# Walking a nanobody across a death-on-curing family toxin

The target is the type II toxin-antitoxin system death-on-curing family toxin from uncultured Fretibacterium sp.; the sequence shown may be one domain of it.

Target sequence: MSSQGIEWLDEEAILDAVLLLQEQYAGDPIGIINLNPIGYVANLAAVSHYYGSDILALAAVIGRSIIQGHPLQDGNKRLGILLMTLFLSENGLRLQASEKEIAETALSLARGTLDFNGLRSWLEAHTCREKIFSEEEG

Starting nanobody, numbered sequentially along the chain: EVQLQASGGGLVQPGGSLRLSCAASGITFSPYLMSWYRQAPGKQREVVATINTFGDTNYQDSVEGRFTISRDMAKNTVYLQMNSLKPEDTAVYFCNAKVLSKRLYEYWGQGTQVTVSS

This is the structural model for those sequences.
Amino acid sequence: MSSQGIEWLDEEAILDAVLLLQEQYAGDPIGIINLNPIGYVANLAAVSHYYGSDILALAAVIGRSIIQGHPLQDGNKRLGILLMTLFLSENGLRLQASEKEIAETALSLARGTLDFNGLRSWLEAHTCREKIFSEEEG
Amino acid sequence: EVQLQASGGGLVQPGGSLRLSCAASGITFSPYLMSWYRQAPGKQREVVATINTFGDTNYQDSVEGRFTISRDMAKNTVYLQMNSLKPEDTAVYFCNAKVLSKRLYEYWGQGTQVTVSS
């Protein structure tokens, strides 16, 4: 945990997100087929120095790790967006984009036409700070 | 504190329509999943329709094609448009919101009575 008190996603939060997605699927069940991307995101704090306290970069790492790492049989785009949004929200930021814009961005990331830097830039353009009294003011 | 205020119920003839609404207040984050459940006398509460932040919807088979769930993201409000109502739709309808924060939190509204009477 950084000195700024970054709110990290733990494995339980990630698995809760998977359960929520399963409730939405009327058809085929969502199955975890690879735990490695989930474990990586759950332990992101251990490598966070690589990104400093850049919340947008960390969110981009989370989204990309899930969408491209394919931990689920189906629903990886939705899981990645959900976890990225959750991480931003827990850290005082809010994603401001239409459902269409979010879906298009997730698809581009999954297809490899949007890279990490592109995702971070997209997040910067579509994220606002939600705080009246920011803890970052020093 | 979080509150879900469901409204729009009432008495309606078979074949009629009602529109339910449920506004969530006291929530800083938009709920990931908002749902309508119903409970008829002597029966277990059952999910009727769900909608998530991606716009994906799911419907119970008995209501698909007759009911439409939708939401207003800015107002944190979910709607259920109920058309072609049947006596078997008679129940108390509850809205439900699932908010994913540090943990998953679930909130229930008080319910609104829908009565379809011949």

Every structure and outcome below is computed, not measured, so real experiments could tell a different story.

## S101N

The first variant changes one residue of CDR3, the third binding loop, and is compared with the starting design, our first baseline. S101N is predicted to be harmful. In the baseline, the binder's Ser101 only grazes the target's Leu86 and Glu90. Asn101 has no placement the model can be sure of. The larger side chain may be harder to fit here. Ser101 stays.

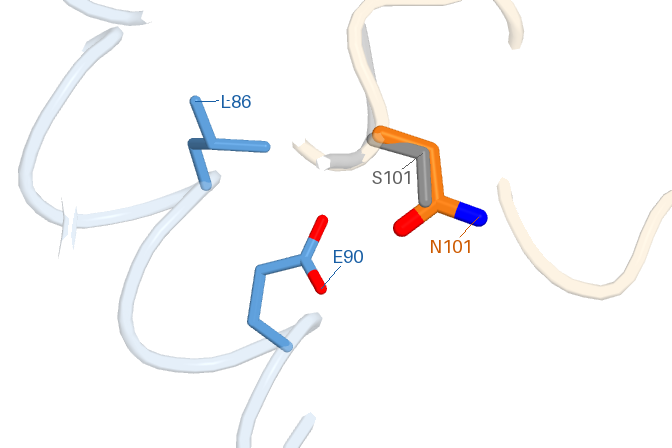
Close-up of S101N, with the old side chain in gray, the new one in orange and target residues Leu86 and Glu90 in blue. Each close-up shows one of several predicted models, with close polar atoms joined by dashes; a bond that most other predictions lack is treated as absent in the text.

## T50K, G55A, D56Y

This variant makes three substitutions in or beside CDR2, the second loop. Together they are predicted to be harmless, leaving binding about where it was. In the baseline, Thr50 hydrogen-bonds to the target's Gln24, Gly55 lies loosely near Glu99, and Asp56 forms a salt bridge with Arg78. None of the three replacements is placed reliably, so the contacts cannot explain the tie. The baseline is unchanged.

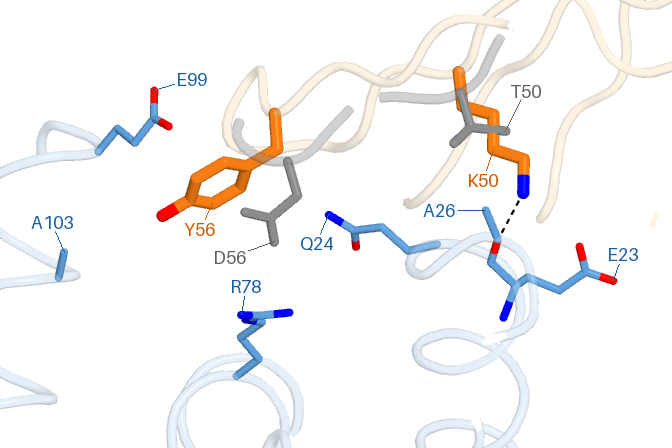
Close-up of T50K and D56Y, with target residues including Gln24, Arg78 and Glu99.

## D56G

Here Asp56 in CDR2 is replaced by glycine, alone. The substitution is predicted to be very helpful, and it becomes part of the new baseline. At first sight that is surprising, because the salt bridge to the target's Arg78 is lost. But the whole pose shifts: the binder's Phe54 now rests against Leu95 and pairs backbone to backbone with Glu99, while Thr53 hydrogen-bonds to Arg94. A residue with no side chain may let the loop settle in a better position.

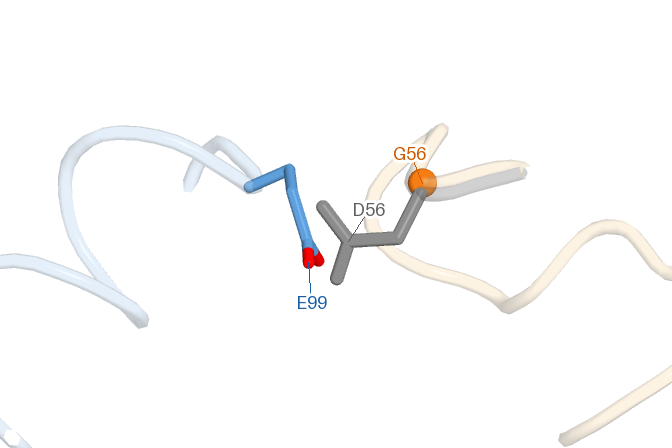
Close-up of D56G, with the old binder laid onto the new pose and target residue Glu99 drawn.

## F54L, K102R

One substitution falls in CDR2 and one in CDR3. The pair is predicted to be neutral. Phe54 had been nestled among the target's Ile81, Leu95, Glu99 and Ile102; Leu54 makes only light contact there and loses the backbone pairing. Lys102 gives up a backbone hydrogen bond to Glu90, and Arg102 lies loosely by Ala13 and Glu90. In the shifted pose, Thr50 and Asn52 gain contacts with Gln24, which may offset the losses. Neither change is kept.

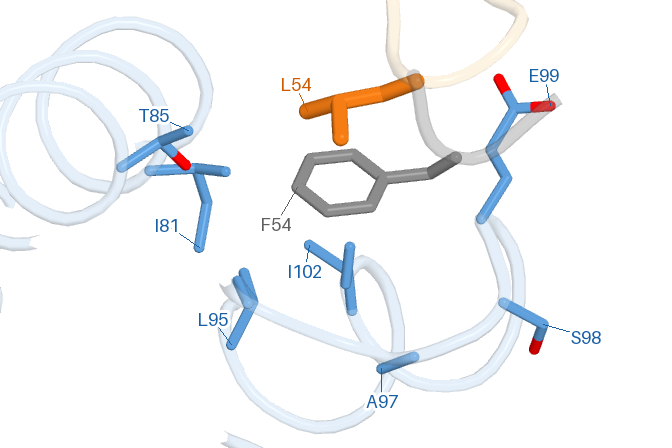
Close-up of F54L, with target residues including Ile81, Leu95, Glu99 and Ile102.

## L33P

Leu33, in CDR1, the first loop, becomes proline. This is predicted to be harmless, with no real change either way. Both side chains touch the target's Leu20 and Gln24, as might be expected of two nonpolar residues. The pose around them moves: Phe29 and Pro31 pick up contacts, while Tyr32 lets go of Leu82 and Thr85. The baseline keeps Leu33.

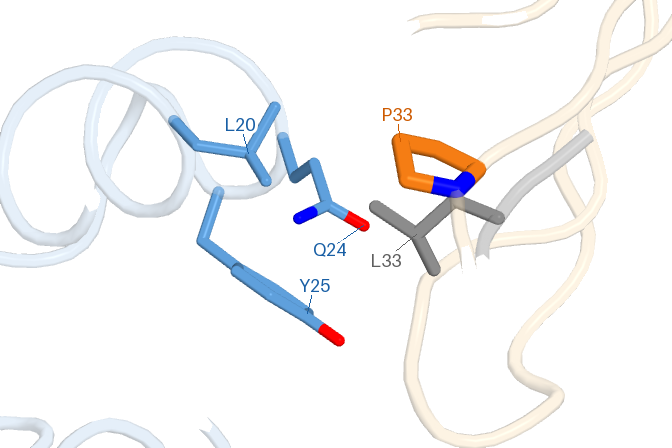
Close-up of L33P, with target residues Leu20, Gln24 and Tyr25.

## S30G, F54L, K102R

The earlier pair returns, joined by S30G in CDR1. The trio is predicted to be helpful, and all three substitutions are carried forward. Ser30 was only skimming the target's Arg94, Glu130 and Phe133, and Gly30 does little more against Ser89. The pose shifts again: the binder's Pro31 now meets Thr85 and Leu86, and Leu33 reaches Glu23. Because the pair without S30G was neutral, the comparison points to Gly30, perhaps because its small size allows the loop to move.

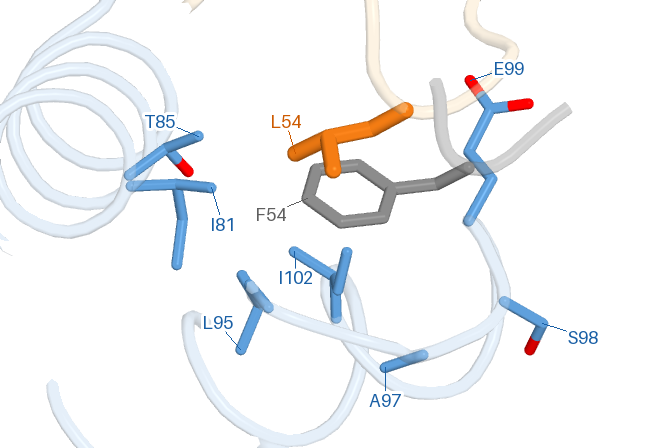
Close-up of F54L, with target residues including Ile81, Leu95, Glu99 and Ile102.

## G56Y

Position 56 is revisited, with tyrosine in place of the glycine now in the baseline. The result is predicted to be harmful. Gly56 makes a hydrogen bond to the target's Gln24 through its backbone. Tyr56 loses that bond and gets only glancing contact with Gln24, Tyr25, Arg78 and Glu99. Its bulk probably disturbs a spot where the backbone itself was doing the work. Gly56 stays.

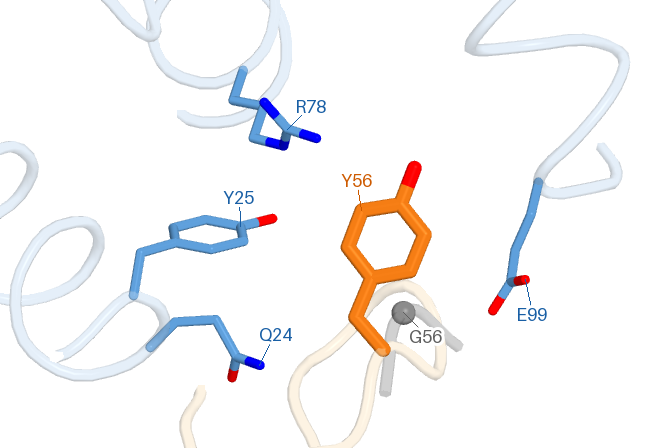
Close-up of G56Y, with target residues Gln24, Tyr25, Arg78 and Glu99.

## N52Q, G55N

Both substitutions are in CDR2, and together they are predicted to be very harmful. Asn55 does gain a hydrogen bond to the target's Glu99, and the binder's Arg71 forms a salt bridge with the same residue. Against that, Gln52 still touches Gln24 but no longer hydrogen-bonds to it, and in CDR3 Lys98 loses Leu20 and Leu100 loses Leu82. The extra length of glutamine may suit the site poorly, though this variant cannot say which substitution does the damage. The baseline stands.

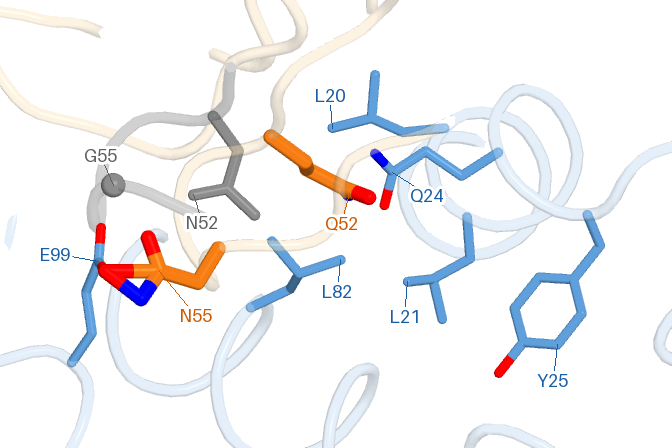
Close-up of N52Q and G55N, with target residues including Gln24, Leu82 and Glu99.

## L54F, N58T

Phenylalanine comes back at position 54, and Asn58, also in CDR2, becomes threonine. The pair is predicted to be helpful and is carried forward. Leu54 had lain against the target's Leu95 and Ile102; Phe54 covers Ile81, Thr85 and Ile102. Asn58 gives up a hydrogen bond to the backbone of Gln24, while Thr58 rests on Gln24 and Tyr25. Asn52 also gains a hydrogen bond to Tyr25. The broad aromatic ring may suit this largely nonpolar patch, but the two changes cannot be credited separately.

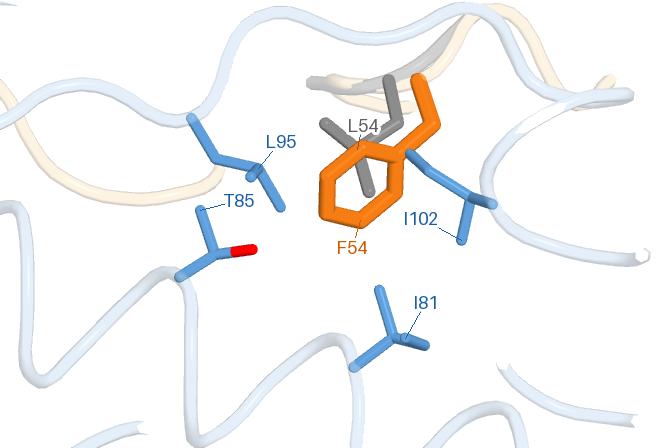
Close-up of L54F, with target residues Ile81, Thr85, Leu95 and Ile102.

## F29M

In CDR1, Phe29 is swapped for methionine, which is predicted to be harmless. Phe29 sits against the target's Glu130 and Ile132, and Met29 holds no lasting contact with either. The contacts alone do not show why this costs nothing. Phe29 remains in the baseline.

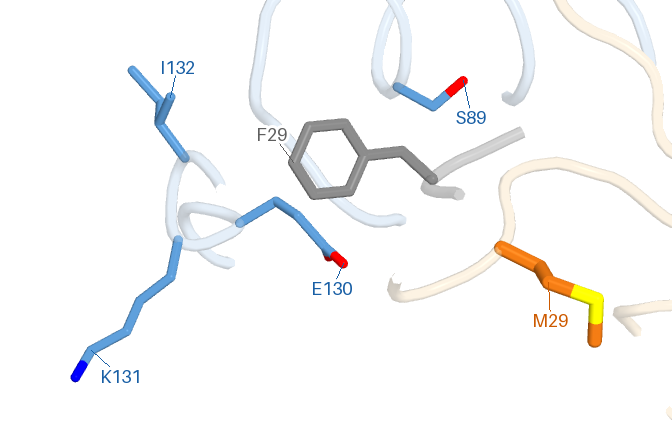
Close-up of F29M, with target residues Ser89, Glu130, Lys131 and Ile132.

## G55S

Gly55 in CDR2 becomes serine, and the predicted effect is neutral. Before and after, residue 55 has only a light touch on the target's Glu99. Serine is small, which probably explains why it is tolerated. The glycine is kept.

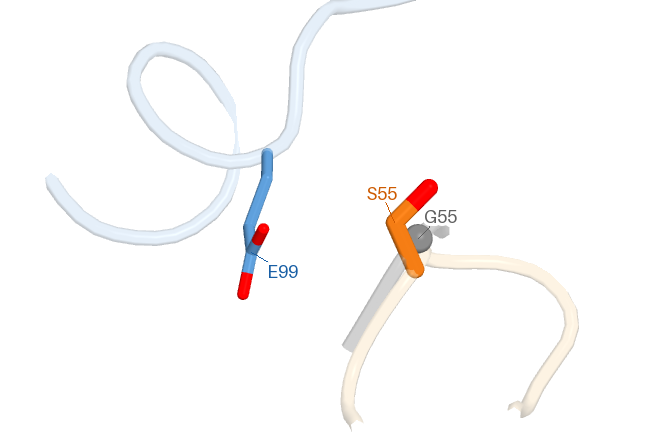
Close-up of G55S, with target residue Glu99.

## G30N, G56D

This variant undoes two glycines, placing asparagine at 30 and the original aspartate at 56. It is predicted to be very harmful. Asn30 finds no stable partner on the target. Asp56 keeps the backbone hydrogen bond to Gln24 and regains its salt bridge with Arg78, but Phe54 leaves Thr85, Thr58 leaves Tyr25, and Asn52 loses its hydrogen bond to Tyr25. The new salt bridge evidently does not make up for the rest. Neither change is adopted, and their shares remain mixed.

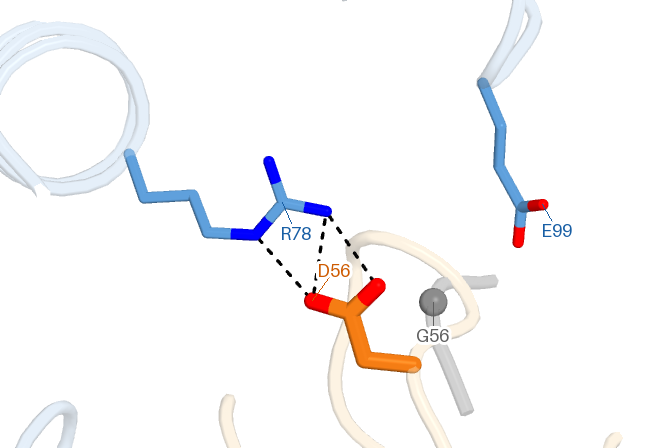
Close-up of G56D, with target residues Arg78 and Glu99.

## F29L

Position 29 now receives leucine, and this time the substitution is predicted to be very harmful. Leu29 loses Glu130 and Ile132, just as Met29 did, so that loss cannot be the explanation. What differs is the pose, which shifts: Pro31 comes away from the target's Leu82 and Leu86, and Thr50 loses its hydrogen bond to Gln24. Why leucine would trigger this is not clear from the contacts. Phe29 stays.

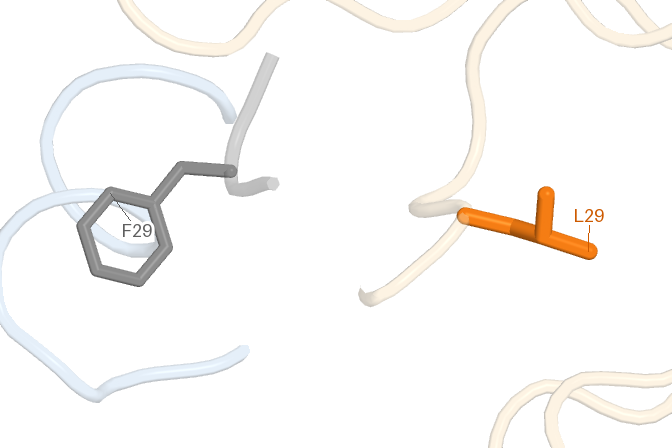
Close-up of F29L, with the old binder laid onto the new pose and no target residue near enough to draw.

## G56D

Aspartate at position 56 is now tried by itself, and it is predicted to be very harmful. Asp56 has plenty of partners: a backbone hydrogen bond to the target's Gln24, another hydrogen bond to Tyr25 and a salt bridge with Arg78. Yet Phe54 leaves Thr85 and Ile102, and Phe29 leaves Glu130. As with tyrosine, any side chain here seems to cost the neighboring contacts more than it returns. The baseline keeps Gly56.

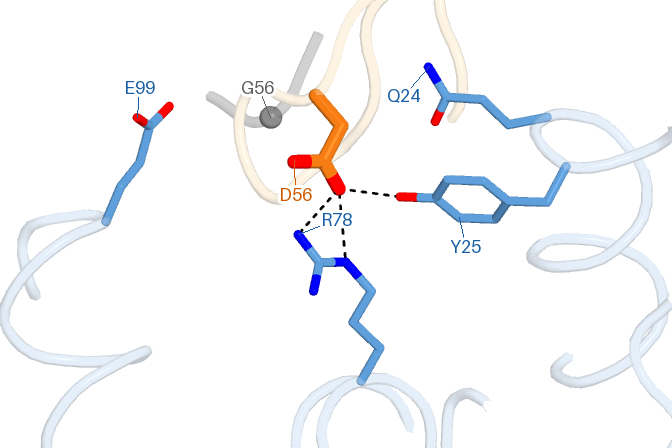
Close-up of G56D, with target residues Gln24, Tyr25, Arg78 and Glu99.

## L100E

In CDR3, Leu100 is exchanged for glutamate, a change predicted to be very harmful. Leu100 sits among the target's Asp16, Ala17, Leu20, Leu82 and Leu86. Glu100 loses Leu20 and Leu82, and its negative charge ends up close to that of Asp16. A charged side chain in a greasy pocket, near a like charge, is a likely cause. Leu100 is retained.

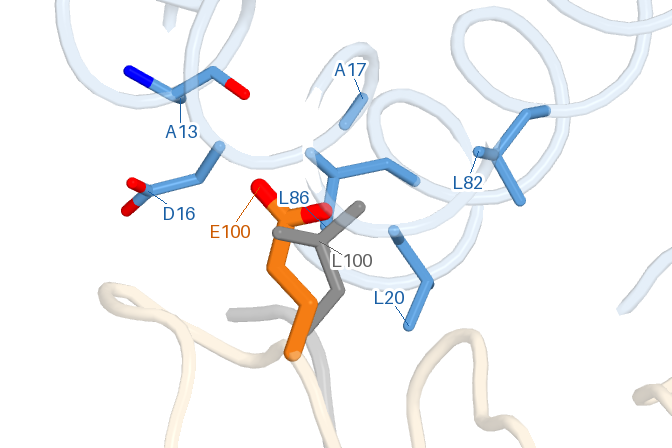
Close-up of L100E, with target residues including Asp16, Ala17, Leu20, Leu82 and Leu86.

## T57I, K98D, R102I

One substitution lies in CDR2 and two in CDR3. The set is predicted to be very harmful. In the baseline, Thr57 scarcely meets the target's Gln24, but Lys98 forms a salt bridge with Glu23 and Arg102 another with Glu7. None of the new side chains is placed with confidence. Removing two positive charges that face acidic residues is a plausible reason, though the three effects cannot be separated. None is adopted.

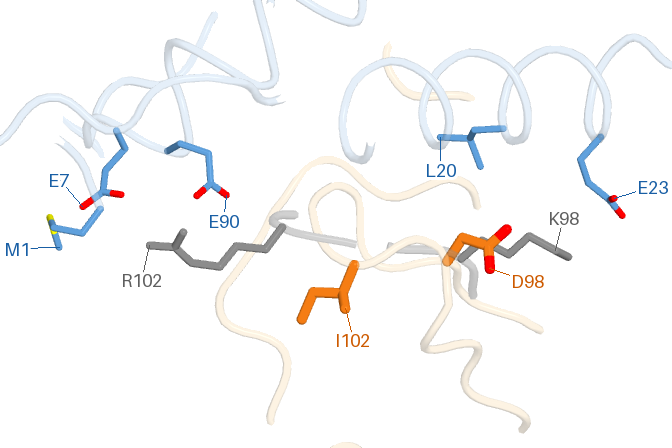
Close-up of K98D and R102I, with the variant laid onto the earlier design's pose and target residues including Glu7, Leu20 and Glu23.

## R103F, L104V

Two neighbors in CDR3 change together, and the pair is predicted to be very harmful. Phe103 still rests on the target's Glu12 but cannot form the salt bridge Arg103 had with Asp16. Val104 keeps its backbone hydrogen bond to Asp16 but, being shorter, no longer reaches Leu19 and Leu20. Lost charge pairing and lost nonpolar contact could both contribute. The baseline holds.

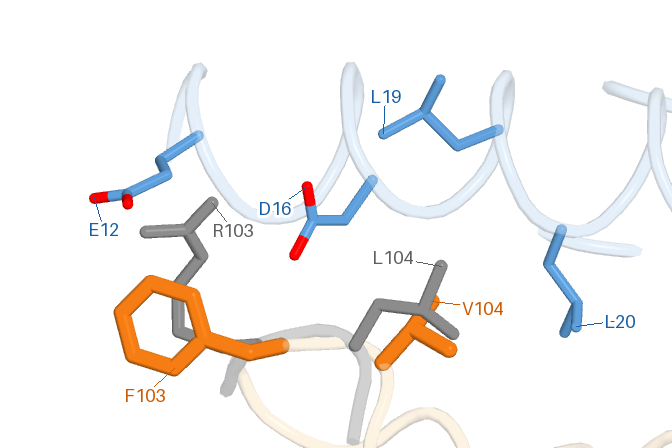
Close-up of R103F and L104V, with target residues Glu12, Asp16, Leu19 and Leu20.

## T57K

Finally, Thr57 in CDR2 becomes lysine, which is predicted to be harmless. Either residue makes only slight contact with the target's Gln24, so there was probably little here to gain or lose. Thr57 stays.

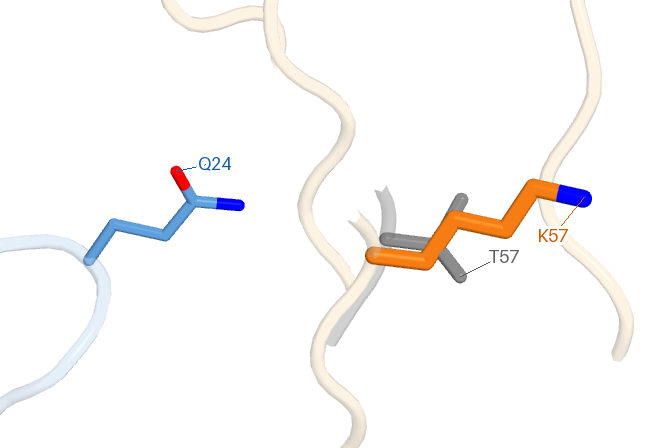
Close-up of T57K, with target residue Gln24.

## The best design

The overall best is the baseline set by L54F and N58T. It differs from the start by S30G, D56G, N58T and K102R, with Phe54 restored, and is predicted to bind far better than the starting nanobody.

Final sequence: EVQLQASGGGLVQPGGSLRLSCAASGITFGPYLMSWYRQAPGKQREVVATINTFGGTTYQDSVEGRFTISRDMAKNTVYLQMNSLKPEDTAVYFCNAKVLSRRLYEYWGQGTQVTVSS

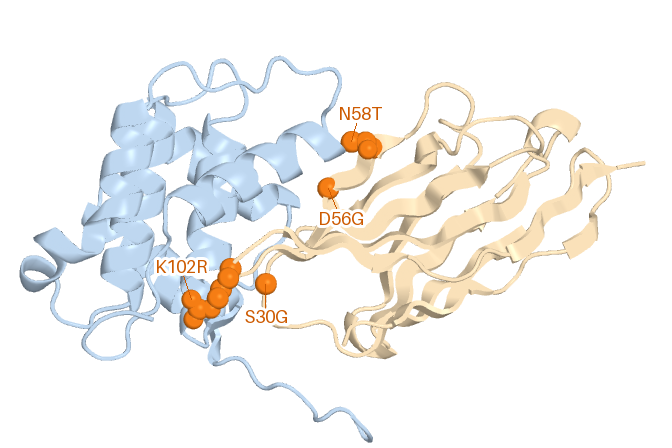
The whole final complex, with the target in pale blue, the binder in pale orange and the side chains that differ from the start as orange spheres.

## What this target wants from a binder

The predictions favor a nonpolar side chain at position 100, where leucine fills the pocket formed by the target's Ala17, Leu20, Leu82 and Leu86; an acid there is costly. Around that pocket, the target presents Glu7, Glu12, Asp16 and Glu23. Positive side chains at 98, 102 and 103 fit them, and Leu104 adds nonpolar contact, although these positions were disrupted only in combinations.

In CDR2, glycine is the clearest preference at 56: aspartate and tyrosine both do worse, even when aspartate gains a salt bridge. Position 55 accepts serine, while asparagine appeared only in a poor pair. Phenylalanine at 54 and threonine at 58 are favored as a pair. Small polar residues at 50 and 52 suit Gln24, though neither was tested alone.

In CDR1, glycine at 30 looks favorable, position 33 accepts leucine or proline, and position 29 tolerates methionine but not leucine. Position 57 can take a lysine. Above all, avoid judging a substitution by its own new contact: several gained one while the surrounding interface weakened.